Engineer: A leucine sits on a loop of our target, in a site ringed with charged residues. The target is a putative pre-16S rRNA nuclease from a Planctomycetota bacterium, possibly one domain of it.

Target sequence: MRNAGAALALDLGAKRCGLAVTDALRLSLQPLDALPHGLEDPRLADALASLFDERDLCTFVLGLPLNMDGSEGPAAQAVRACGARLAARFPAVRVTYQDERLSSKEAEELLREQGLHGRKARAARDSASALVILRDWIRAQEP

Starting minibinder: MSRLERANIRFAEAVELFLSRSREYLAAKHQRGERLTPALVKTAFEDFEFALEQNALEAGEDFARRTSREGMRRFRAIIEKALRAQQ

The predicted pose of the binder on its target:
């Protein structure tokens, strides 16, 4: 299985980054606490690097904020620039992109379906968009 | 067959899939010369338990408990075998 190993979805904002991760077997999705570092913050890469201590990460999935007509604007270009910096920092990690034009209703539905509580429920609220990004990416990988 | 019986079967099938993927993943990791560190093992157990919880939501409570306990036991044996193999 070429894609064995954990995938991490990033919802890159100006001041924070939402996170969601699969387990190494890609059997489940779970939110992680959002990072207090946006796409232009030089500290973002170091914060991401600490996750490798506990997880066999092989792929970053960056949410790509396309225009309504599917074209890329300044926001999408900024995400791609961040992705290039991450690819340079983590050369063993595949960096890929996922269209994030999904509604918040889908994020709320995903949270309800998971039945999360406690810390994971708080992470889910803060990283709901990252969960949707990851779920959509996973669905695109299935035959 | 009832809705509950189907949900129980789906959960049991999911557990078998999880265990099969675990064996494949660890075998491939070993073949690449990659080590299981204590931190990775801890996360693997936490993630396996979480996956069981998420997939057991519709199954009967007693069935899910028994099946999850057995799944965790089998996963532990898989991990222990992988740890021995890397020594």
């Amino acid at each position: 299985m070429r894609n064995a190993g954990a995938a991490l979805a990033l919802d890159l904002g100006a001041k924070r980054c939402g996170l969601a991760v699969t387990d190494a077997l890609r059997l489940s999705l779970q939110p992680l606490d959002a990072l207090p570092h946006g796409l232009e913050d030089p500290r973002l890469a170091d914060a991401l690097a600490s996750l490798f201590d506990e997880r066999d990460l092989c792929t970053f999935v960056l949410g790509l904020p396309l225009n309504m007509d599917g074209s890329e604007g300044p926001a999408a270009q900024a995400v791609r620039a961040c992705g290039a910096r991450l690819a340079a920092r983590f050369p063993a990690v595949r960096v890929t992109y996922q269209d994030e034009r999904l509604s918040s209703k889908e994020a709320e539905e995903l949270l309800r379906e998971q039945g999360l509580h406690g810390r994971k429920a708080r992470a889910a609220r803060d990283s709901a968009s990252a969960l949707v990004i990851l779920r959509d990416w996973i669905r695109a990988q299935e035959p | 067959m009832s809705r509950l019986e189907r949900a129980n079967i789906r959960f049991a099938e999911a557990v078998e899939l999880f265990l099969s993927r675990s064996r494949e993943y660890l075998a491939a990791k070993h073949q690449r010369g990659e080590r299981l560190t204590p931190a990775l093992v801890k996360t693997a157990f936490e993630d396996f338990e979480f996956a069981l919880e998420q997939n057991a939501l519709e199954a009967g409570e007693d069935f899910a408990r028994r099946t999850s306990r057995e799944g965790m036991r089998r996963f532990r044996a898989i991990i222990e075998k992988a740890l021995r193999a890397q020594q």

Analyst: That leucine is L27, and it meets the binder's first helix. All structures and binding outcomes here are computed, not measured.

Engineer: Does predicted binding survive F50D, in the binder's second helix?

Analyst: No, it weakens sharply. The phenylalanine rests against target S28, Q30, L116 and K120, whereas aspartate leaves no reliable placement for the binder. A short, charged side chain probably cannot cover that surface.

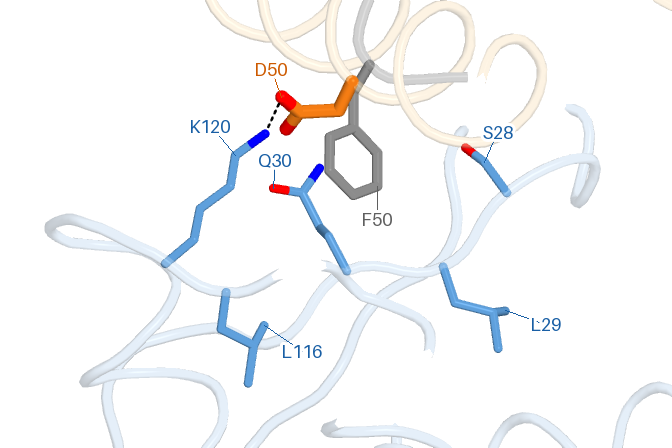
Binder F50D near target S28, Q30, L116 and K120, with the old side chain gray, the new orange and target residues blue. Here and below, any dashes link polar atoms that lie close in one sampled model; only those that persist from model to model count as bonds in the text.

Engineer: My colleague expects D47H to bind more poorly than the incumbent, our best design so far. Is that the prediction?

Analyst: Yes, by a wide margin. In the second helix, D47 touches target D23, hydrogen-bonds to Q30 and forms a salt bridge with R55. Histidine leaves the pose uncertain, plausibly because it lacks the negative charge.

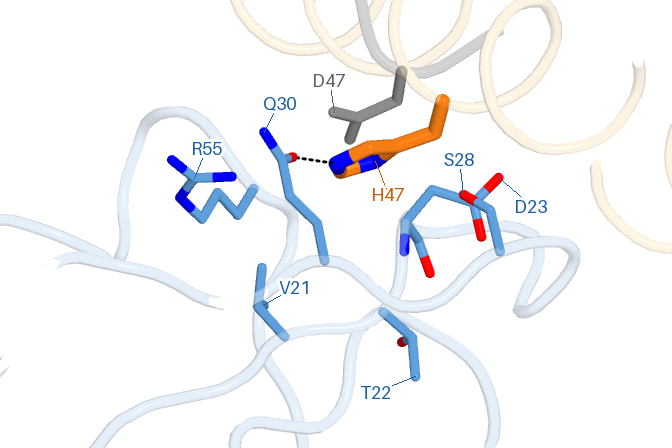
Binder D47H near target D23, Q30 and R55.

Engineer: True or false: Q54L, further along that helix, costs predicted binding.

Analyst: True. Glutamine only grazes target Q114 and L116, and leucine grazes S28 and L29. Such faint contacts don't explain the loss.

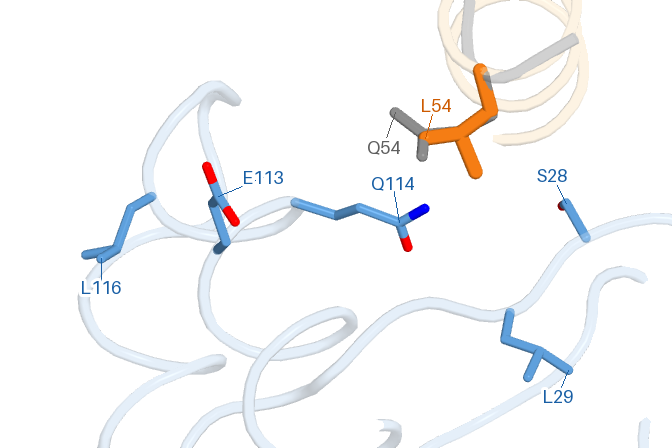
Binder Q54L near target S28, L29, Q114 and L116.

Engineer: Does modelled binding withstand T43D?

Analyst: No, it falls steeply. This second-helix threonine lies against target E54 and R55 and hydrogen-bonds to the E54 backbone. Aspartate gives no dependable pose, perhaps because it brings negative charge beside that glutamate.

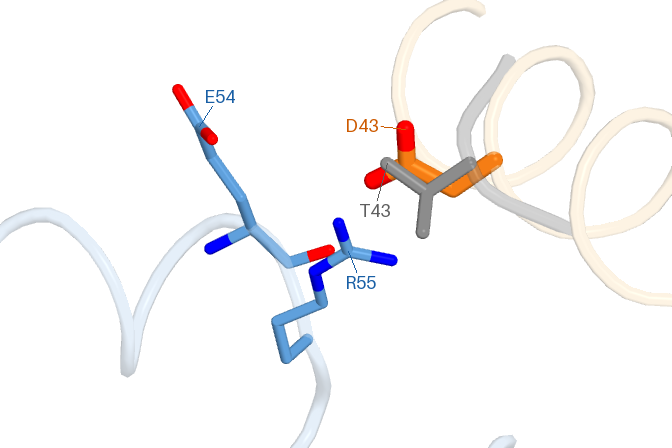
Binder T43D near target E54 and R55.

Engineer: Is F18L, in the first helix, predicted to bind less well, as my colleague thinks?

Analyst: Yes, far less well. F18 sits against target L27, and with leucine the binder cannot be placed with confidence. Hydrophobicity alone seems insufficient.

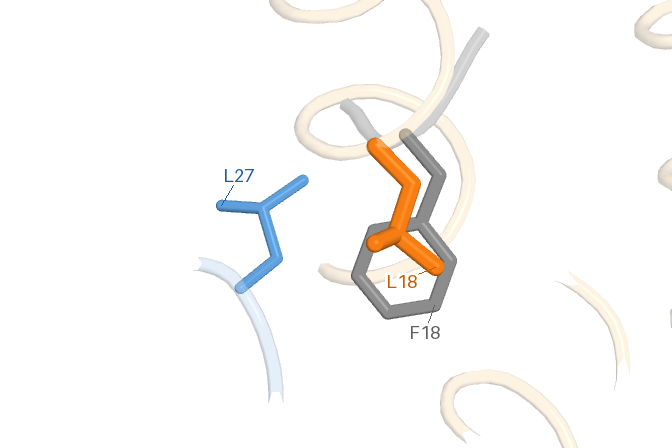
Binder F18L near target L27.

Engineer: True or false: A51P lowers predicted binding.

Analyst: True, heavily. Alanine just brushes target L27 and S28, and proline leaves the pose unresolved. Lacking a backbone NH, it likely distorts the second helix.

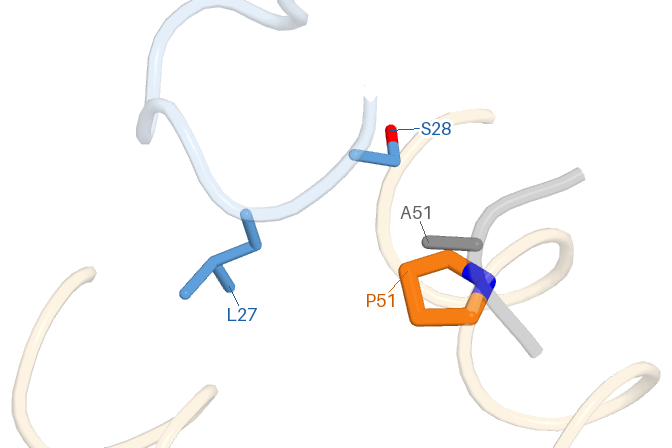
Binder A51P near target L27 and S28.

Engineer: Does computed binding come through Q54I intact?

Analyst: No, it weakens. Glutamine's light contact with target Q114 and L116 shrinks to Q114 alone. With leucine also losing, this position may prefer a polar side chain.

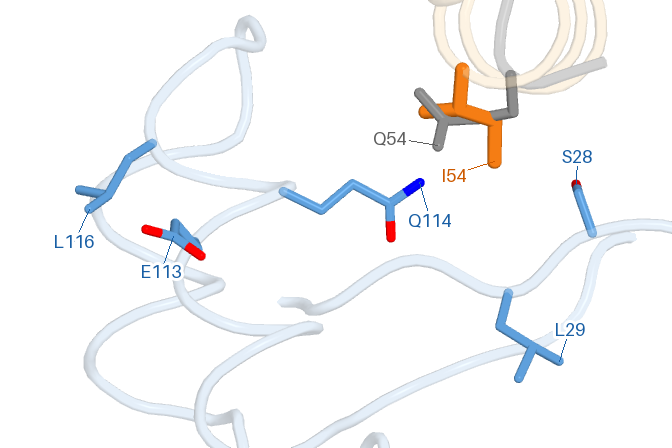
Binder Q54I near target Q114 and L116.

Engineer: My colleague suspects F18M trails the incumbent. Do the predictions agree?

Analyst: Yes, it trails badly. Methionine still meets target L27, so the contacts don't explain it. Together with F18L, this suggests that the rigid aromatic ring matters.

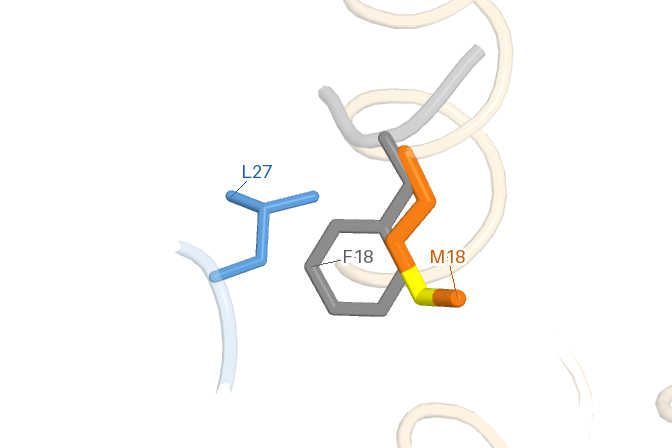
Binder F18M near target L27.

Engineer: True or false: L40K, in the second helix, sacrifices predicted binding.

Analyst: False; it gains binding. Leucine lies against target E54 and R55. Lysine runs along D53, E54 and D56, forming a salt bridge with D56, and positive charge plausibly suits this acidic patch. Binder Y25 also picks up target N3. The K40 design becomes the incumbent.

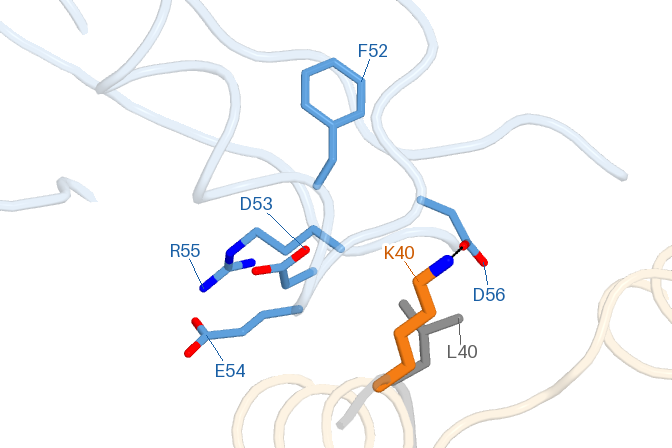
Binder L40K near target D53, E54, R55 and D56.

Engineer: Does predicted binding survive K40E?

Analyst: No, it drops sharply, and no trustworthy pose remains. Glutamate cannot keep lysine's salt bridge to target D56 and is probably repelled by the patch. Positive beats neutral here, and negative does worst. K40 stays.

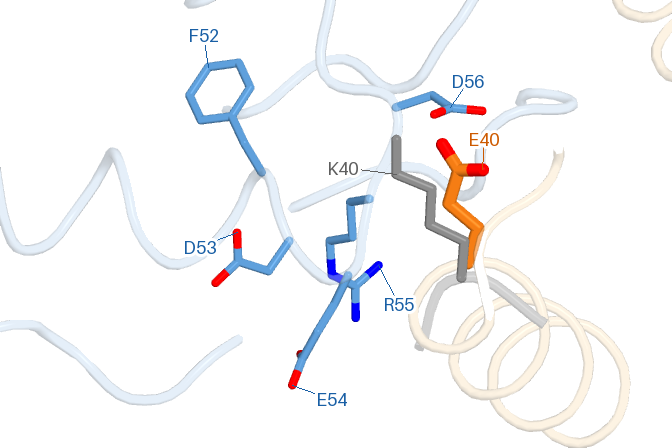
Binder K40E, laid onto the earlier design's pose, near target D53, E54 and D56.

Engineer: Is my colleague right to expect weaker binding from F50M?

Analyst: No, predicted binding is comparable. Methionine keeps target S28 but loses Q30, L116 and K120. Meanwhile, binder A51 settles against target L27, and binder Q54 meets target S28 and hydrogen-bonds to the L29 backbone, which may compensate. The incumbent keeps F50.

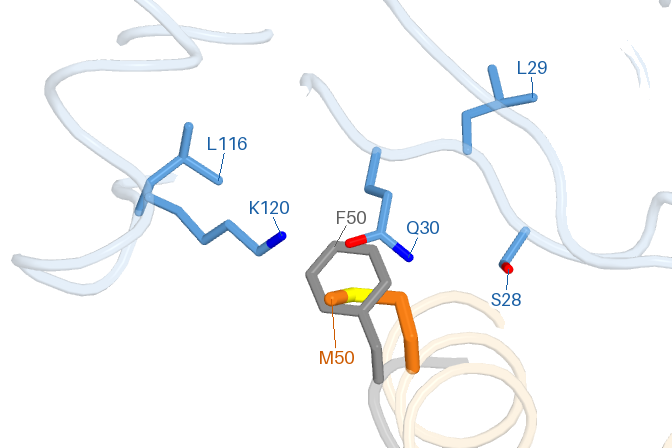
Binder F50M near target S28, L29, Q30, L116 and K120.

Engineer: True or false: the loop mutation E58D costs modelled binding.

Analyst: False; binding is about the same. Neither acid makes lasting contact with the target, so shortening it probably matters little. E58 stays.

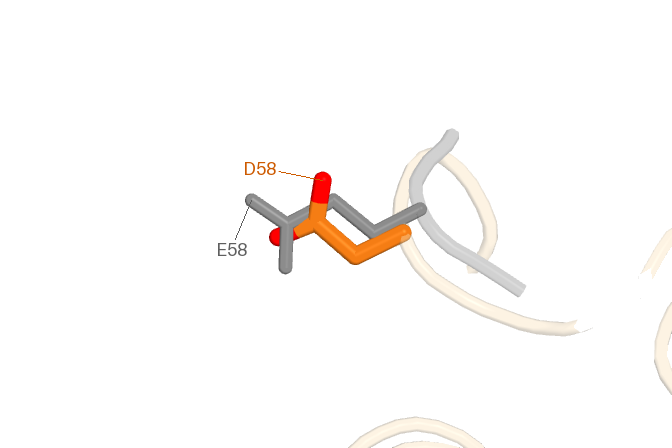
Binder E58D, with no target residue close enough to draw.

Engineer: Does predicted binding hold up with S22T, in the first helix?

Analyst: Yes, and it improves. Both side chains only skim target L25, but other contacts shift. Binder L17 gains target L27, and binder F18 gains target D23 and L25. Binder Y25, A39 and F50 lose target N3, E54 and S28, respectively. The added methyl may reseat the helix, though that is an inference. T22 joins K40 in the incumbent.

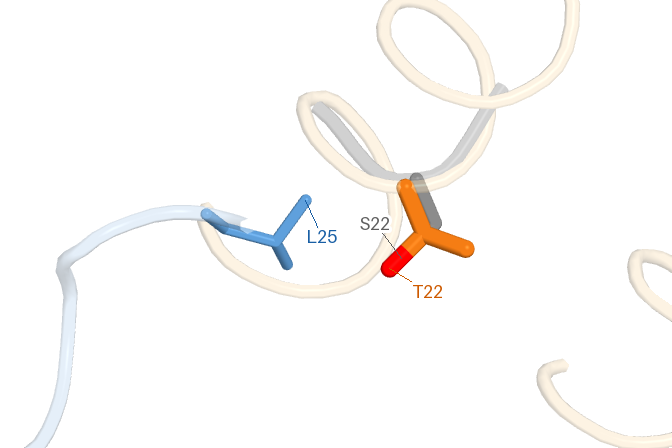
Binder S22T near target L25.

Engineer: My colleague thinks L57R, in the second helix, binds more poorly. What is predicted this round?

Analyst: Comparable binding. Leucine is only marginally in touch with target E113 and Q114, and arginine forms no persistent contact, even with that glutamate nearby. L57 stays.

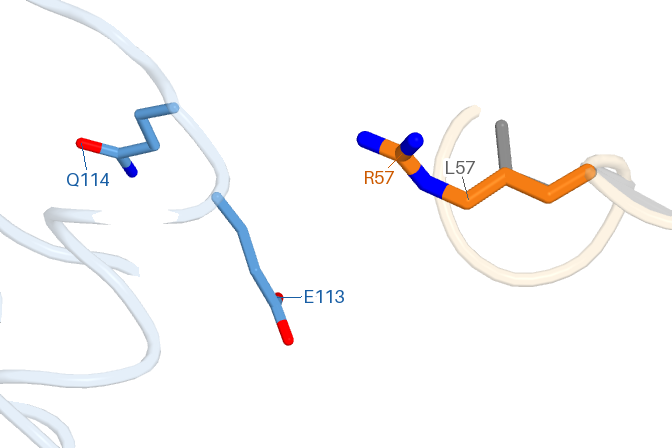
Binder L57R near target E113 and Q114.

Engineer: True or false: F50W gives up predicted binding.

Analyst: False; binding strengthens. Phenylalanine now touches target Q30, L116 and K120. Tryptophan keeps Q30 and K120, trades L116 for P31 and hydrogen-bonds to the L29 backbone. Its broad ring and NH donor probably suit this partly polar surface. W50 is carried forward.

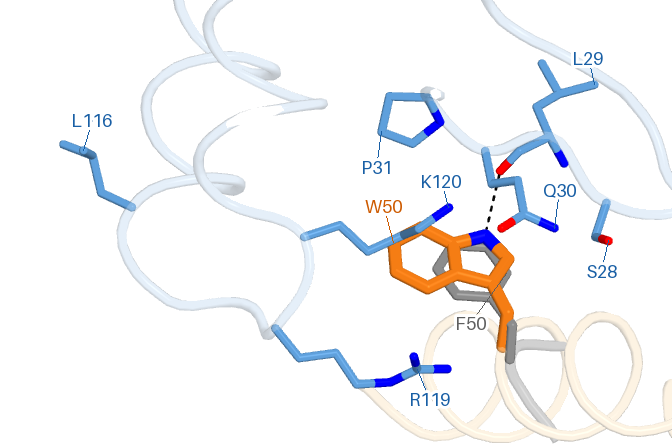
Binder F50W near target L29, Q30, P31, L116 and K120.

Engineer: Does computed binding survive Y25W, in the first helix?

Analyst: No, it weakens. In the incumbent, tyrosine touches target N3, A24, L25 and D56, and hydrogen-bonds to D56. Tryptophan retains only A24 and L25, so the tyrosine hydroxyl probably matters more than extra bulk. Y25 stays.

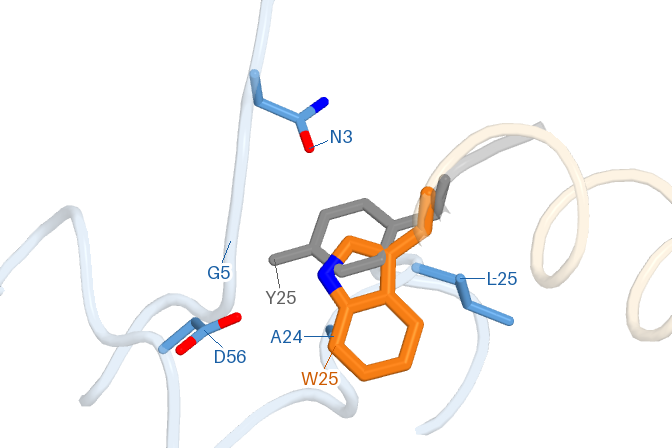
Binder Y25W near target N3, A24, L25 and D56.

Engineer: Which design is best overall?

Analyst: The one carrying L40K, S22T and F50W. It is predicted to bind far better than the start, with a confidently modelled interface.

Final sequence: MSRLERANIRFAEAVELFLSRTREYLAAKHQRGERLTPAKVKTAFEDFEWALEQNALEAGEDFARRTSREGMRRFRAIIEKALRAQQ

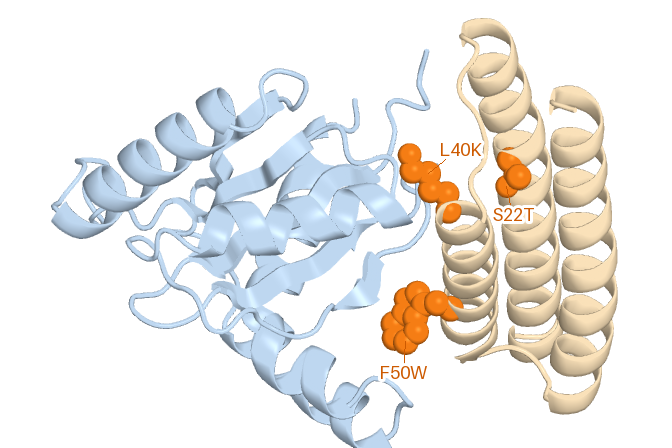
The final complex, target pale blue and binder pale orange, with side chains that differ from the start as orange spheres.

Engineer: What does this target want from a binder?

Analyst: The predictions favor aromatic F18 against target L25 and L27, with binder L17 and R21 alongside and threonine at position 22. Around the target's acidic D53, E54 and D56, they favor lysine at binder position 40 and hydrogen bonding from Y25 and T43. Binder D47 pairs with target R55, and tryptophan at position 50 covers target Q30 and P31 while bonding to the L29 backbone. Salt bridges from binder K29 to target D56 and binder E53 to target R119 also appear, though no round tests them.

In the binder, the predictions argue against acids at 40, 43 or 50, histidine at 47 and proline at 51. They also disfavor leucine or methionine at 18, tryptophan at 25, and leucine or isoleucine at 54.